# Mutating a minibinder against the regulatory protein MarR

The target is MarR from Hallella multisaccharivorax, or possibly one domain of it: MITDTCICHLHSLLRALNGIEADMQKATGLNLNEAMALCLLNGSEGDLMAGEIAEELGLTRSNTSKVIAVLEKEALIRRHVCPQDYRCQKFCITKKGKDKLEETKSKLSLPDELKEIE

The starting binder has 81 residues: PSLYERFKEAFEDPGGFKRIRRILRRLRRFLESFFGYSSSLKRRLEELLEIFDEFDDDDDDDDDFDDDDDFEEFRRFVRRN

In silico complex, binder last:
Amino acid sequence: MITDTCICHLHSLLRALNGIEADMQKATGLNLNEAMALCLLNGSEGDLMAGEIAEELGLTRSNTSKVIAVLEKEALIRRHVCPQDYRCQKFCITKKGKDKLEETKSKLSLPDELKEIE
Amino acid sequence: PSLYERFKEAFEDPGGFKRIRRILRRLRRFLESFFGYSSSLKRRLEELLEIFDEFDDDDDDDDDFDDDDDFEEFRRFVRRN
């Protein structure tokens, strides 16, 4: 069942996550959801609709819309209409978005808490 | 009180453990996307997920709800402890 050791490991992981997000925000201005959306779009074989982004990231529709808005405002992704359906809109990462993603990855490191339990 | 006791007080109910499971899945997704993490870290995270999967109810029909609220609740716990 759940043990003291299990809780210590969980606490360590979440403390490390808070540190990573703080570092990422300081270095790039992006939060976790925004960075994950860029990574998803960069690795996707095709462009994705907002619903597909929400599904893959496990986010609400409202949160996904906020993430997309931030990324579009910064020109890190762009929107386009599907060829056969005007109501279908898809998103893809831009060159600026790819550069930002690589910059983010180069500036992040795995915290020592994740390398050592406790 | 111990960290375990504080954790139980904050997340004891079945809904609390379900929220933690969702947070762990999101953390797994993030680490895979950004770090290509080591096998020991991946194994450790998978072990935690298996533990919290045991506390899930048998309701298979639930889709995810609002992960940001769950995430912020847990972040507040970590900041306090």

The site is largely helical and hydrophobic. The binder's first three helices cover target residues including Ile2, Ile7, Leu10, Leu13, Leu32 and Met36, while its fourth meets Leu14, Leu17 and the polar Asn18 and Glu21. Every structure and binding outcome described here is computed rather than measured. Each round mutates the template, the best binder so far, and is compared with it.

## Round 1: Leu24 to glycine, Asn81 to tyrosine

Glycine goes in place of Leu24, which rests on target Leu10, and tyrosine in place of Asn81, which grazes target His11. Against the target, the pair makes for a worse predicted binder, and the template stays. No reliable pose emerges. Glycine removes a hydrophobic side chain and tends to loosen helices, making it the likelier cause.

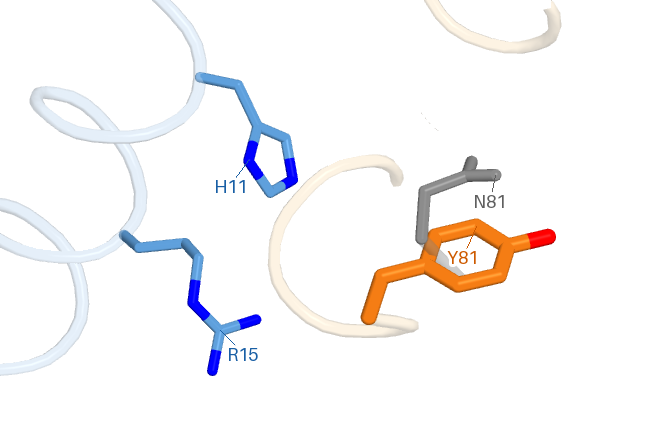
Tyrosine in place of Asn81 with target His11 and Arg15; old side chains are gray, new ones orange and target residues blue. Here and below, any dashes link polar atoms that lie close in one sampled model; the text counts only contacts that most of the models share.

## Round 2: Phe30 to isoleucine, Arg44 to histidine

Phe30 lies against target Ile20, Leu32 and Met36, while Arg44 brushes target His9 and Leu114. With isoleucine and histidine in their respective places, predicted binding is about the same, and neither is kept. Ile30 retains those partners, and His44 meets target Ile117. Position 30 apparently does not need an aromatic ring.

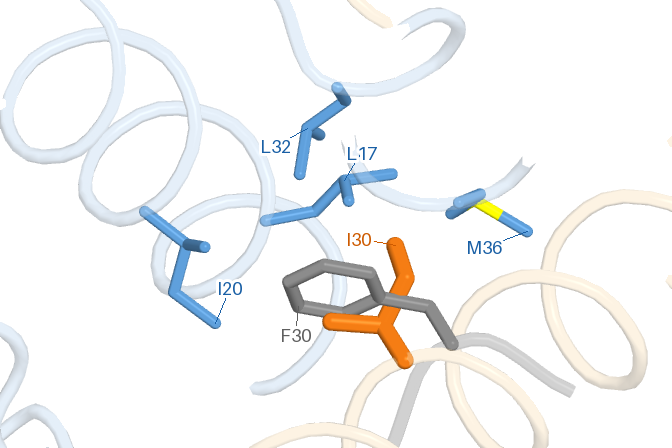
Isoleucine in place of Phe30, with target Leu17, Ile20, Leu32 and Met36.

## Round 3: Phe34 to glutamine, Arg44 to tyrosine

Glutamine stands in place of Phe34, which nestles among target Ala35, Cys39, Leu101, Thr104 and Lys105, and tyrosine in place of the lightly engaged Arg44. Predicted binding worsens, and both are dropped. The binder cannot be placed with confidence. A polar amide probably suits this mostly nonpolar pocket poorly, though Tyr44 may contribute.

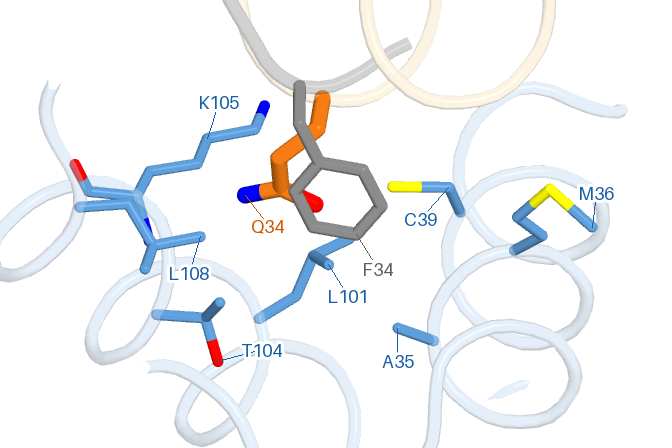
Glutamine in place of Phe34, with target residues including Ala35, Cys39, Leu101, Thr104 and Lys105.

## Round 4: Phe7 and Arg26 to tyrosine

Tyrosine goes in place of both Phe7, which covers target Ile7 and Leu10, and Arg26, which skims target Asn33, Met36 and Leu59. The pair makes for a better predicted binder and becomes the template.

Tyr7 keeps the old contacts and adds packing and a hydrogen bond with target His11. Tyr26 settles against target Leu32, Asn33 and Met36, hydrogen bonding to Asn33, backbone included. Tyrosine plausibly suits both spots because its ring covers nonpolar surface while its hydroxyl can reach a polar neighbor. The credit cannot be divided between them.

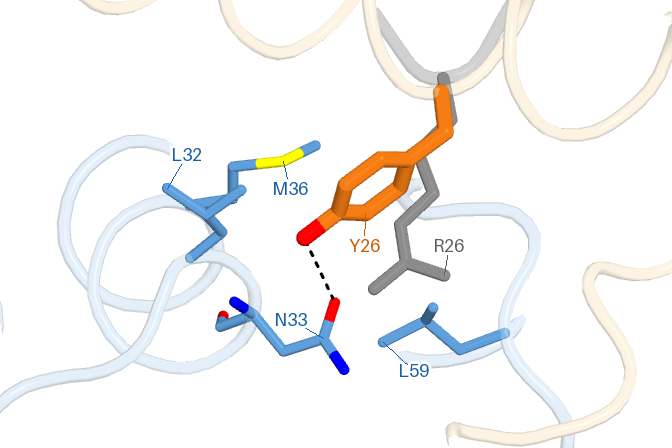
Tyrosine in place of Arg26, with target Leu32, Asn33, Met36 and Leu59.

## Round 5: Phe30 to asparagine, Phe65 to tyrosine

Asparagine goes in place of Phe30, now surrounded by target Leu17, Ile20, Met24, Leu32 and Met36. Tyrosine goes in place of Phe65, which touches target Leu59 and makes backbone hydrogen bonds to target Gly58 and Thr60. The predicted effect is unfavorable, so the template stands. There is no dependable pose. Since isoleucine is tolerated at position 30, asparagine's polarity is a reasonable suspect.

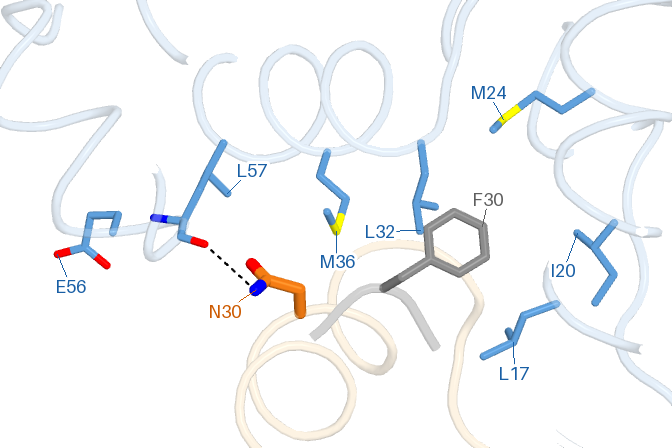
Asparagine in place of Phe30, with target residues including Leu17, Ile20, Met24, Leu32 and Met36.

## Round 6: Phe17 to tyrosine, Tyr26 to phenylalanine

This round puts tyrosine in place of Phe17, which contacts target Ile2, and phenylalanine in place of Tyr26, the partner of target Leu32, Asn33 and Met36. Modelled binding worsens, and neither is retained. Tyr17 still reaches target Ile2. Phe26 lies on target Leu17, Leu32 and Met36 but loses the hydrogen bonds to Asn33, suggesting that the hydroxyl matters, although the mutation is not tested alone.

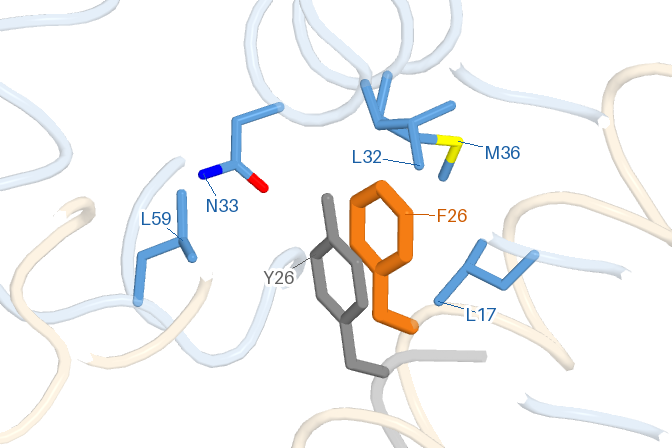
Phenylalanine in place of Tyr26, with target Leu17, Leu32, Asn33, Met36 and Leu59.

## Round 7: Leu27 to phenylalanine, Phe30 to leucine

Phenylalanine goes in place of Leu27, which sits on target Leu13 and Leu17, and leucine in place of Phe30, in the cluster around target Leu32. Predicted binding is essentially unchanged, and the template stays. Phe27 additionally reaches target Leu114, while Leu30 keeps target Ile20, Leu32 and Met36 but loses Leu17 and Met24. This hydrophobic surface seems to accept several shapes.

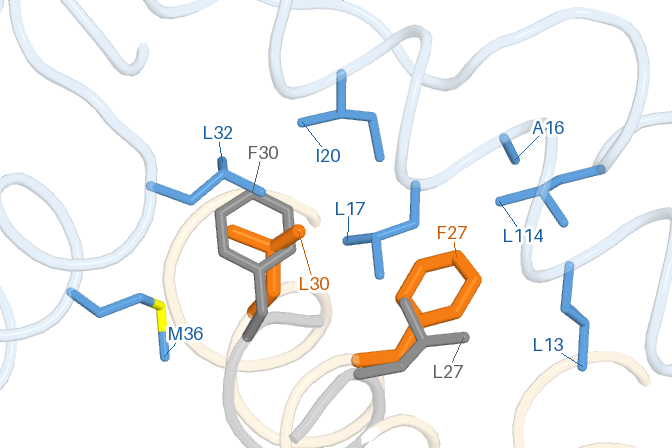
Phenylalanine in place of Leu27 and leucine in place of Phe30, with target residues including Leu13, Leu17, Ile20, Leu32 and Leu114.

## Round 8: Tyr4 to glycine, Leu24 to glutamate

Tyr4 spans target Ile2, Thr3, Asp4 and Ile7, and Leu24 meets target Leu10. Glycine and glutamate in their respective places are strongly unfavorable for predicted binding, and both are discarded. No credible pose is found. One mutation strips away a broad ring and the other puts charge where leucine meets leucine, so either could be costly.

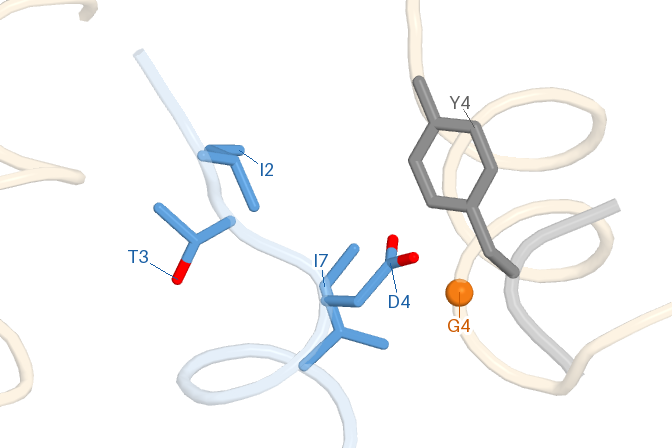
Glycine in place of Tyr4, with target Ile2, Thr3, Asp4 and Ile7.

## Round 9: Ile20 to threonine, Phe65 to methionine

Threonine goes in place of the binder's Ile20, another neighbor of target Leu10, and methionine in place of Phe65, beside target Gly58, Leu59 and Thr60. Computed binding worsens, leaving the template unchanged. Thr20 still touches target Leu10, but Met65 only grazes target Thr60, without the earlier backbone hydrogen bonds. Both the looser loop contact and threonine's greater polarity may count.

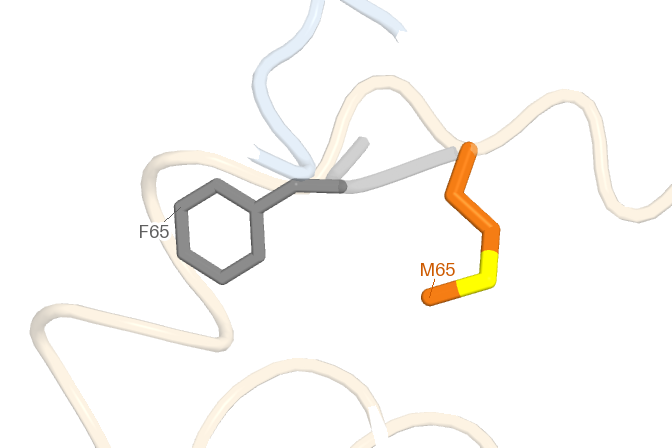
Methionine in place of Phe65, with the old binder laid onto the new pose and no target residue close enough to draw.

## Round 10: Tyr4 to phenylalanine, Leu45 to asparagine

Phenylalanine stands in place of Tyr4, on target Ile2, Thr3, Asp4 and Ile7, and asparagine in place of Leu45, which only brushes target Leu13. The predicted binder is about as good as before, and neither mutation is adopted. Phe4 preserves the ring's contacts, and Asn45 lies against target Leu13. The hydroxyl at position 4 appears dispensable.

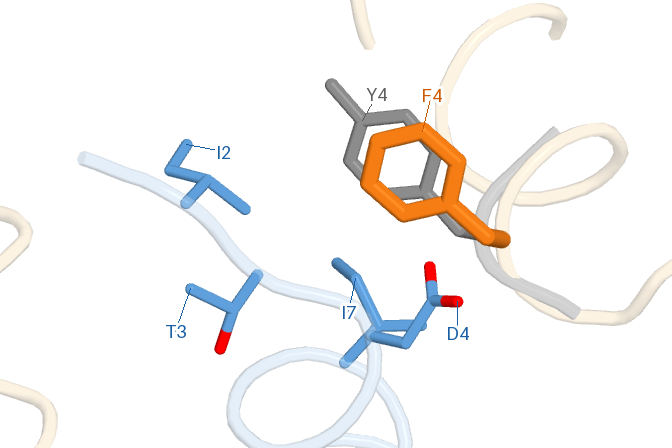
Phenylalanine in place of Tyr4, with target Ile2, Thr3, Asp4 and Ile7.

## Round 11: Tyr7 to valine, Arg29 to lysine

Valine goes in place of Tyr7, which engages target Ile7, Leu10 and His11. Lysine goes in place of Arg29, which touches target Met36 and Leu57 and hydrogen bonds to the latter's backbone. The predicted effect is unfavorable, and the template stands. The pose is too uncertain to read. Valine lacks tyrosine's reach and hydroxyl, and lysine has fewer hydrogen bond donors than arginine, so either may be responsible.

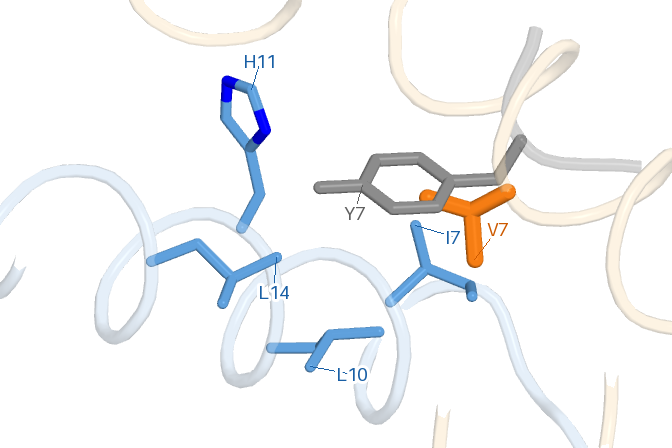
Valine in place of Tyr7, laid onto the earlier design's pose, with target Ile7, Leu10, His11 and Leu14.

## Round 12: Ile23 to valine, Asp67 to isoleucine

This round puts valine in place of Ile23, which skims target Leu14, and isoleucine in place of Asp67, in faint contact with target Asn63. Predicted binding improves, and both enter the template.

Val23 packs against target Leu14, while Ile67 grazes target Leu17, Glu21 and Asn33. Removing a negative charge from this acidic stretch of the binder may help near target Glu21, although the binder's Asp68 now sits close to that glutamate. The contacts explain the gain only in part.

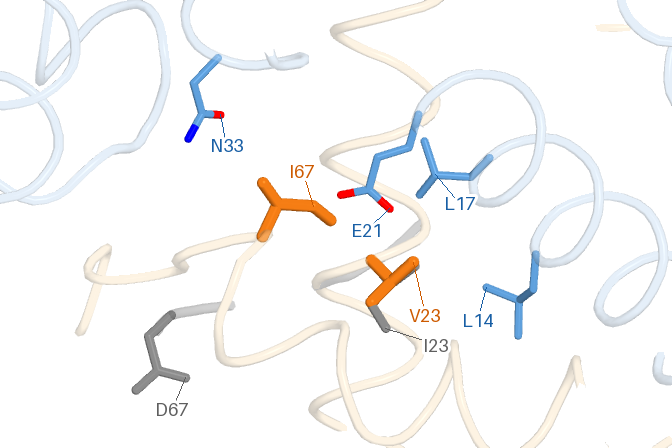
Valine in place of Ile23 and isoleucine in place of Asp67, with the old binder laid onto the new pose and target Leu14, Leu17, Glu21 and Asn33.

## Round 13: Tyr4 to alanine, Lys18 to arginine

Alanine goes in place of Tyr4, now resting on target Ile2 and Ile7, and arginine in place of Lys18, which has no stable target contact. The pair makes for a worse predicted binder and is set aside. Ala4 touches target Asp4 and Ile7 but misses Ile2, while Arg18 remains unengaged. The missing ring is the likelier cause.

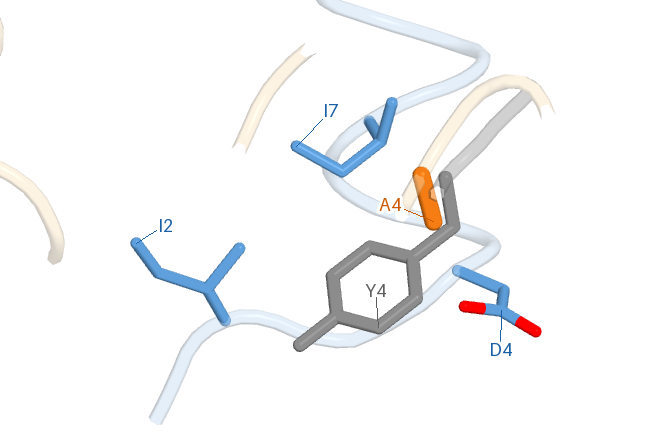
Alanine in place of Tyr4, with target Ile2, Asp4 and Ile7.

## Round 14: Tyr4 to alanine, Ser40 to arginine

Alanine again stands in place of Tyr4, over target Ile2 and Ile7, now with arginine in place of Ser40, which makes no lasting target contact. The modelled effect is unfavorable, and neither is kept. Ala4 again loses target Ile2, and Arg40 finds no partner. The same result with different companion mutations strengthens the case for a ring at position 4.

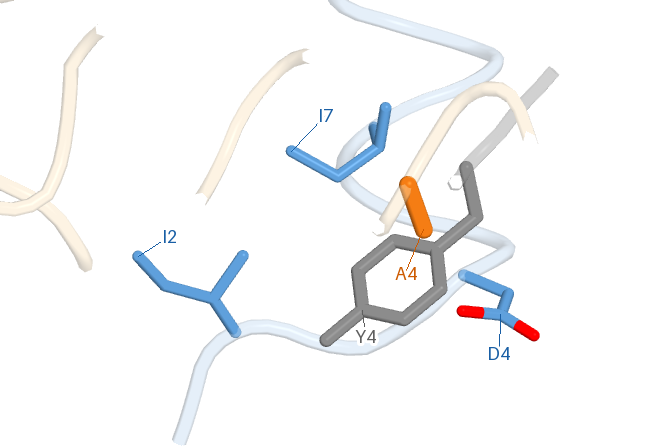
Alanine in place of Tyr4 in this variant, with target Ile2, Asp4 and Ile7.

## Round 15: Leu41 to alanine, Arg75 to glutamine

Alanine goes in place of Leu41, which contacts target Leu114, and glutamine in place of Arg75, which forms a salt bridge with target Glu21. Predicted binding worsens, so the template stays. Ala41 loses touch with the target, while Gln75 hydrogen bonds to target Asn18 and Glu21. These bonds apparently do not make up for the lost charge pair, the lost hydrophobic contact, or both.

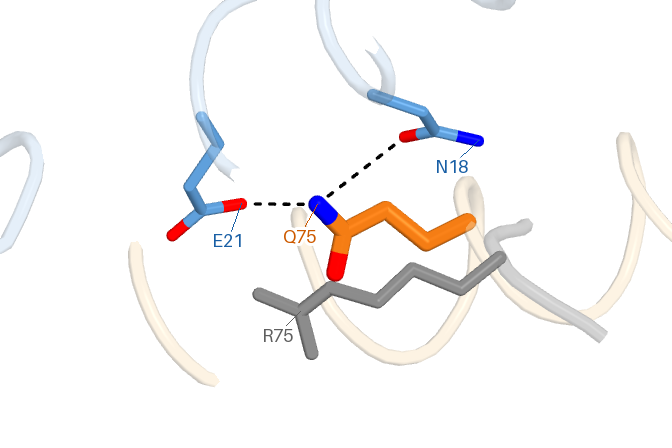
Glutamine in place of Arg75, with target Asn18 and Glu21.

## Round 16: Tyr37 to isoleucine, Asp58 to glutamate

Isoleucine goes in place of Tyr37 and glutamate in place of Asp58, both loop residues without stable target contacts. The pair makes for a better predicted binder and becomes the template. Neither new side chain engages the target, though the binder's Leu24 now also reaches target Leu13. The contacts do not explain the gain, which may be indirect.

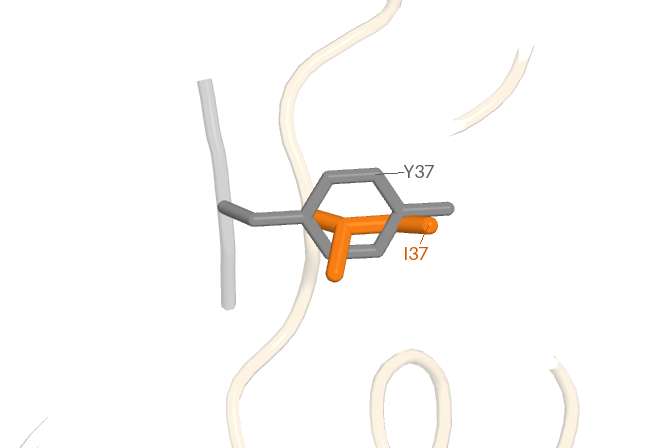
Isoleucine in place of Tyr37, with no target residue close enough to draw.

## The resulting design

The best design carries Tyr7, Val23, Tyr26, Ile37, Glu58 and Ile67. It is predicted to bind far better than the starting binder, with a confidently modelled interface.

Its sequence is: PSLYERYKEAFEDPGGFKRIRRVLRYLRRFLESFFGISSSLKRRLEELLEIFDEFDDEDDDDDDFDIDDDFEEFRRFVRRN

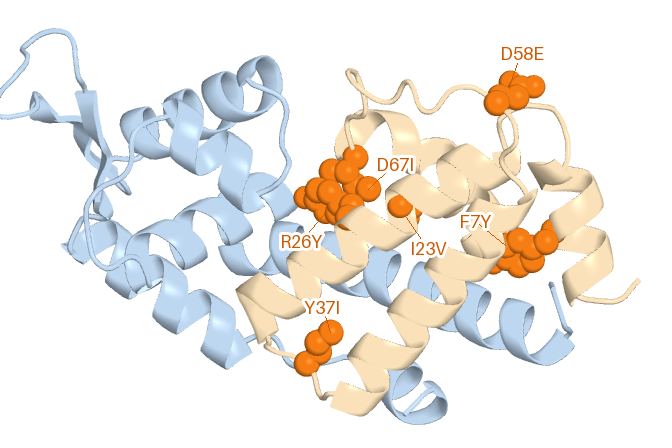
The whole final complex, with the target pale blue, the binder pale orange and side chains that differ from the start as orange spheres.

## What this target wants from a binder

The predictions favor broad hydrophobic coverage with hydrogen bonds at its edges. Because mutations come in pairs, each positional preference is an inference.

Binder position 4 favors an aromatic ring over target Ile2 and Ile7. Tyrosine is favored at binder positions 7 and 26, where it combines packing with hydrogen bonds to target His11 and Asn33, respectively. The second helix carries much of the interface: binder Ile20 and Leu24 cover target Leu10, binder Phe34 fills the pocket by target Ala35 and Cys39, and binder position 30 accepts phenylalanine, leucine or isoleucine against target Leu32 and Met36. Binder Leu41 on target Leu114, Arg75 opposite target Glu21 and Phe65 in the loop also appear worth keeping.

The predictions disfavor small side chains at binder positions 4 and 7, glycine at 24, and polar or charged replacements at 20, 24, 30 and 34.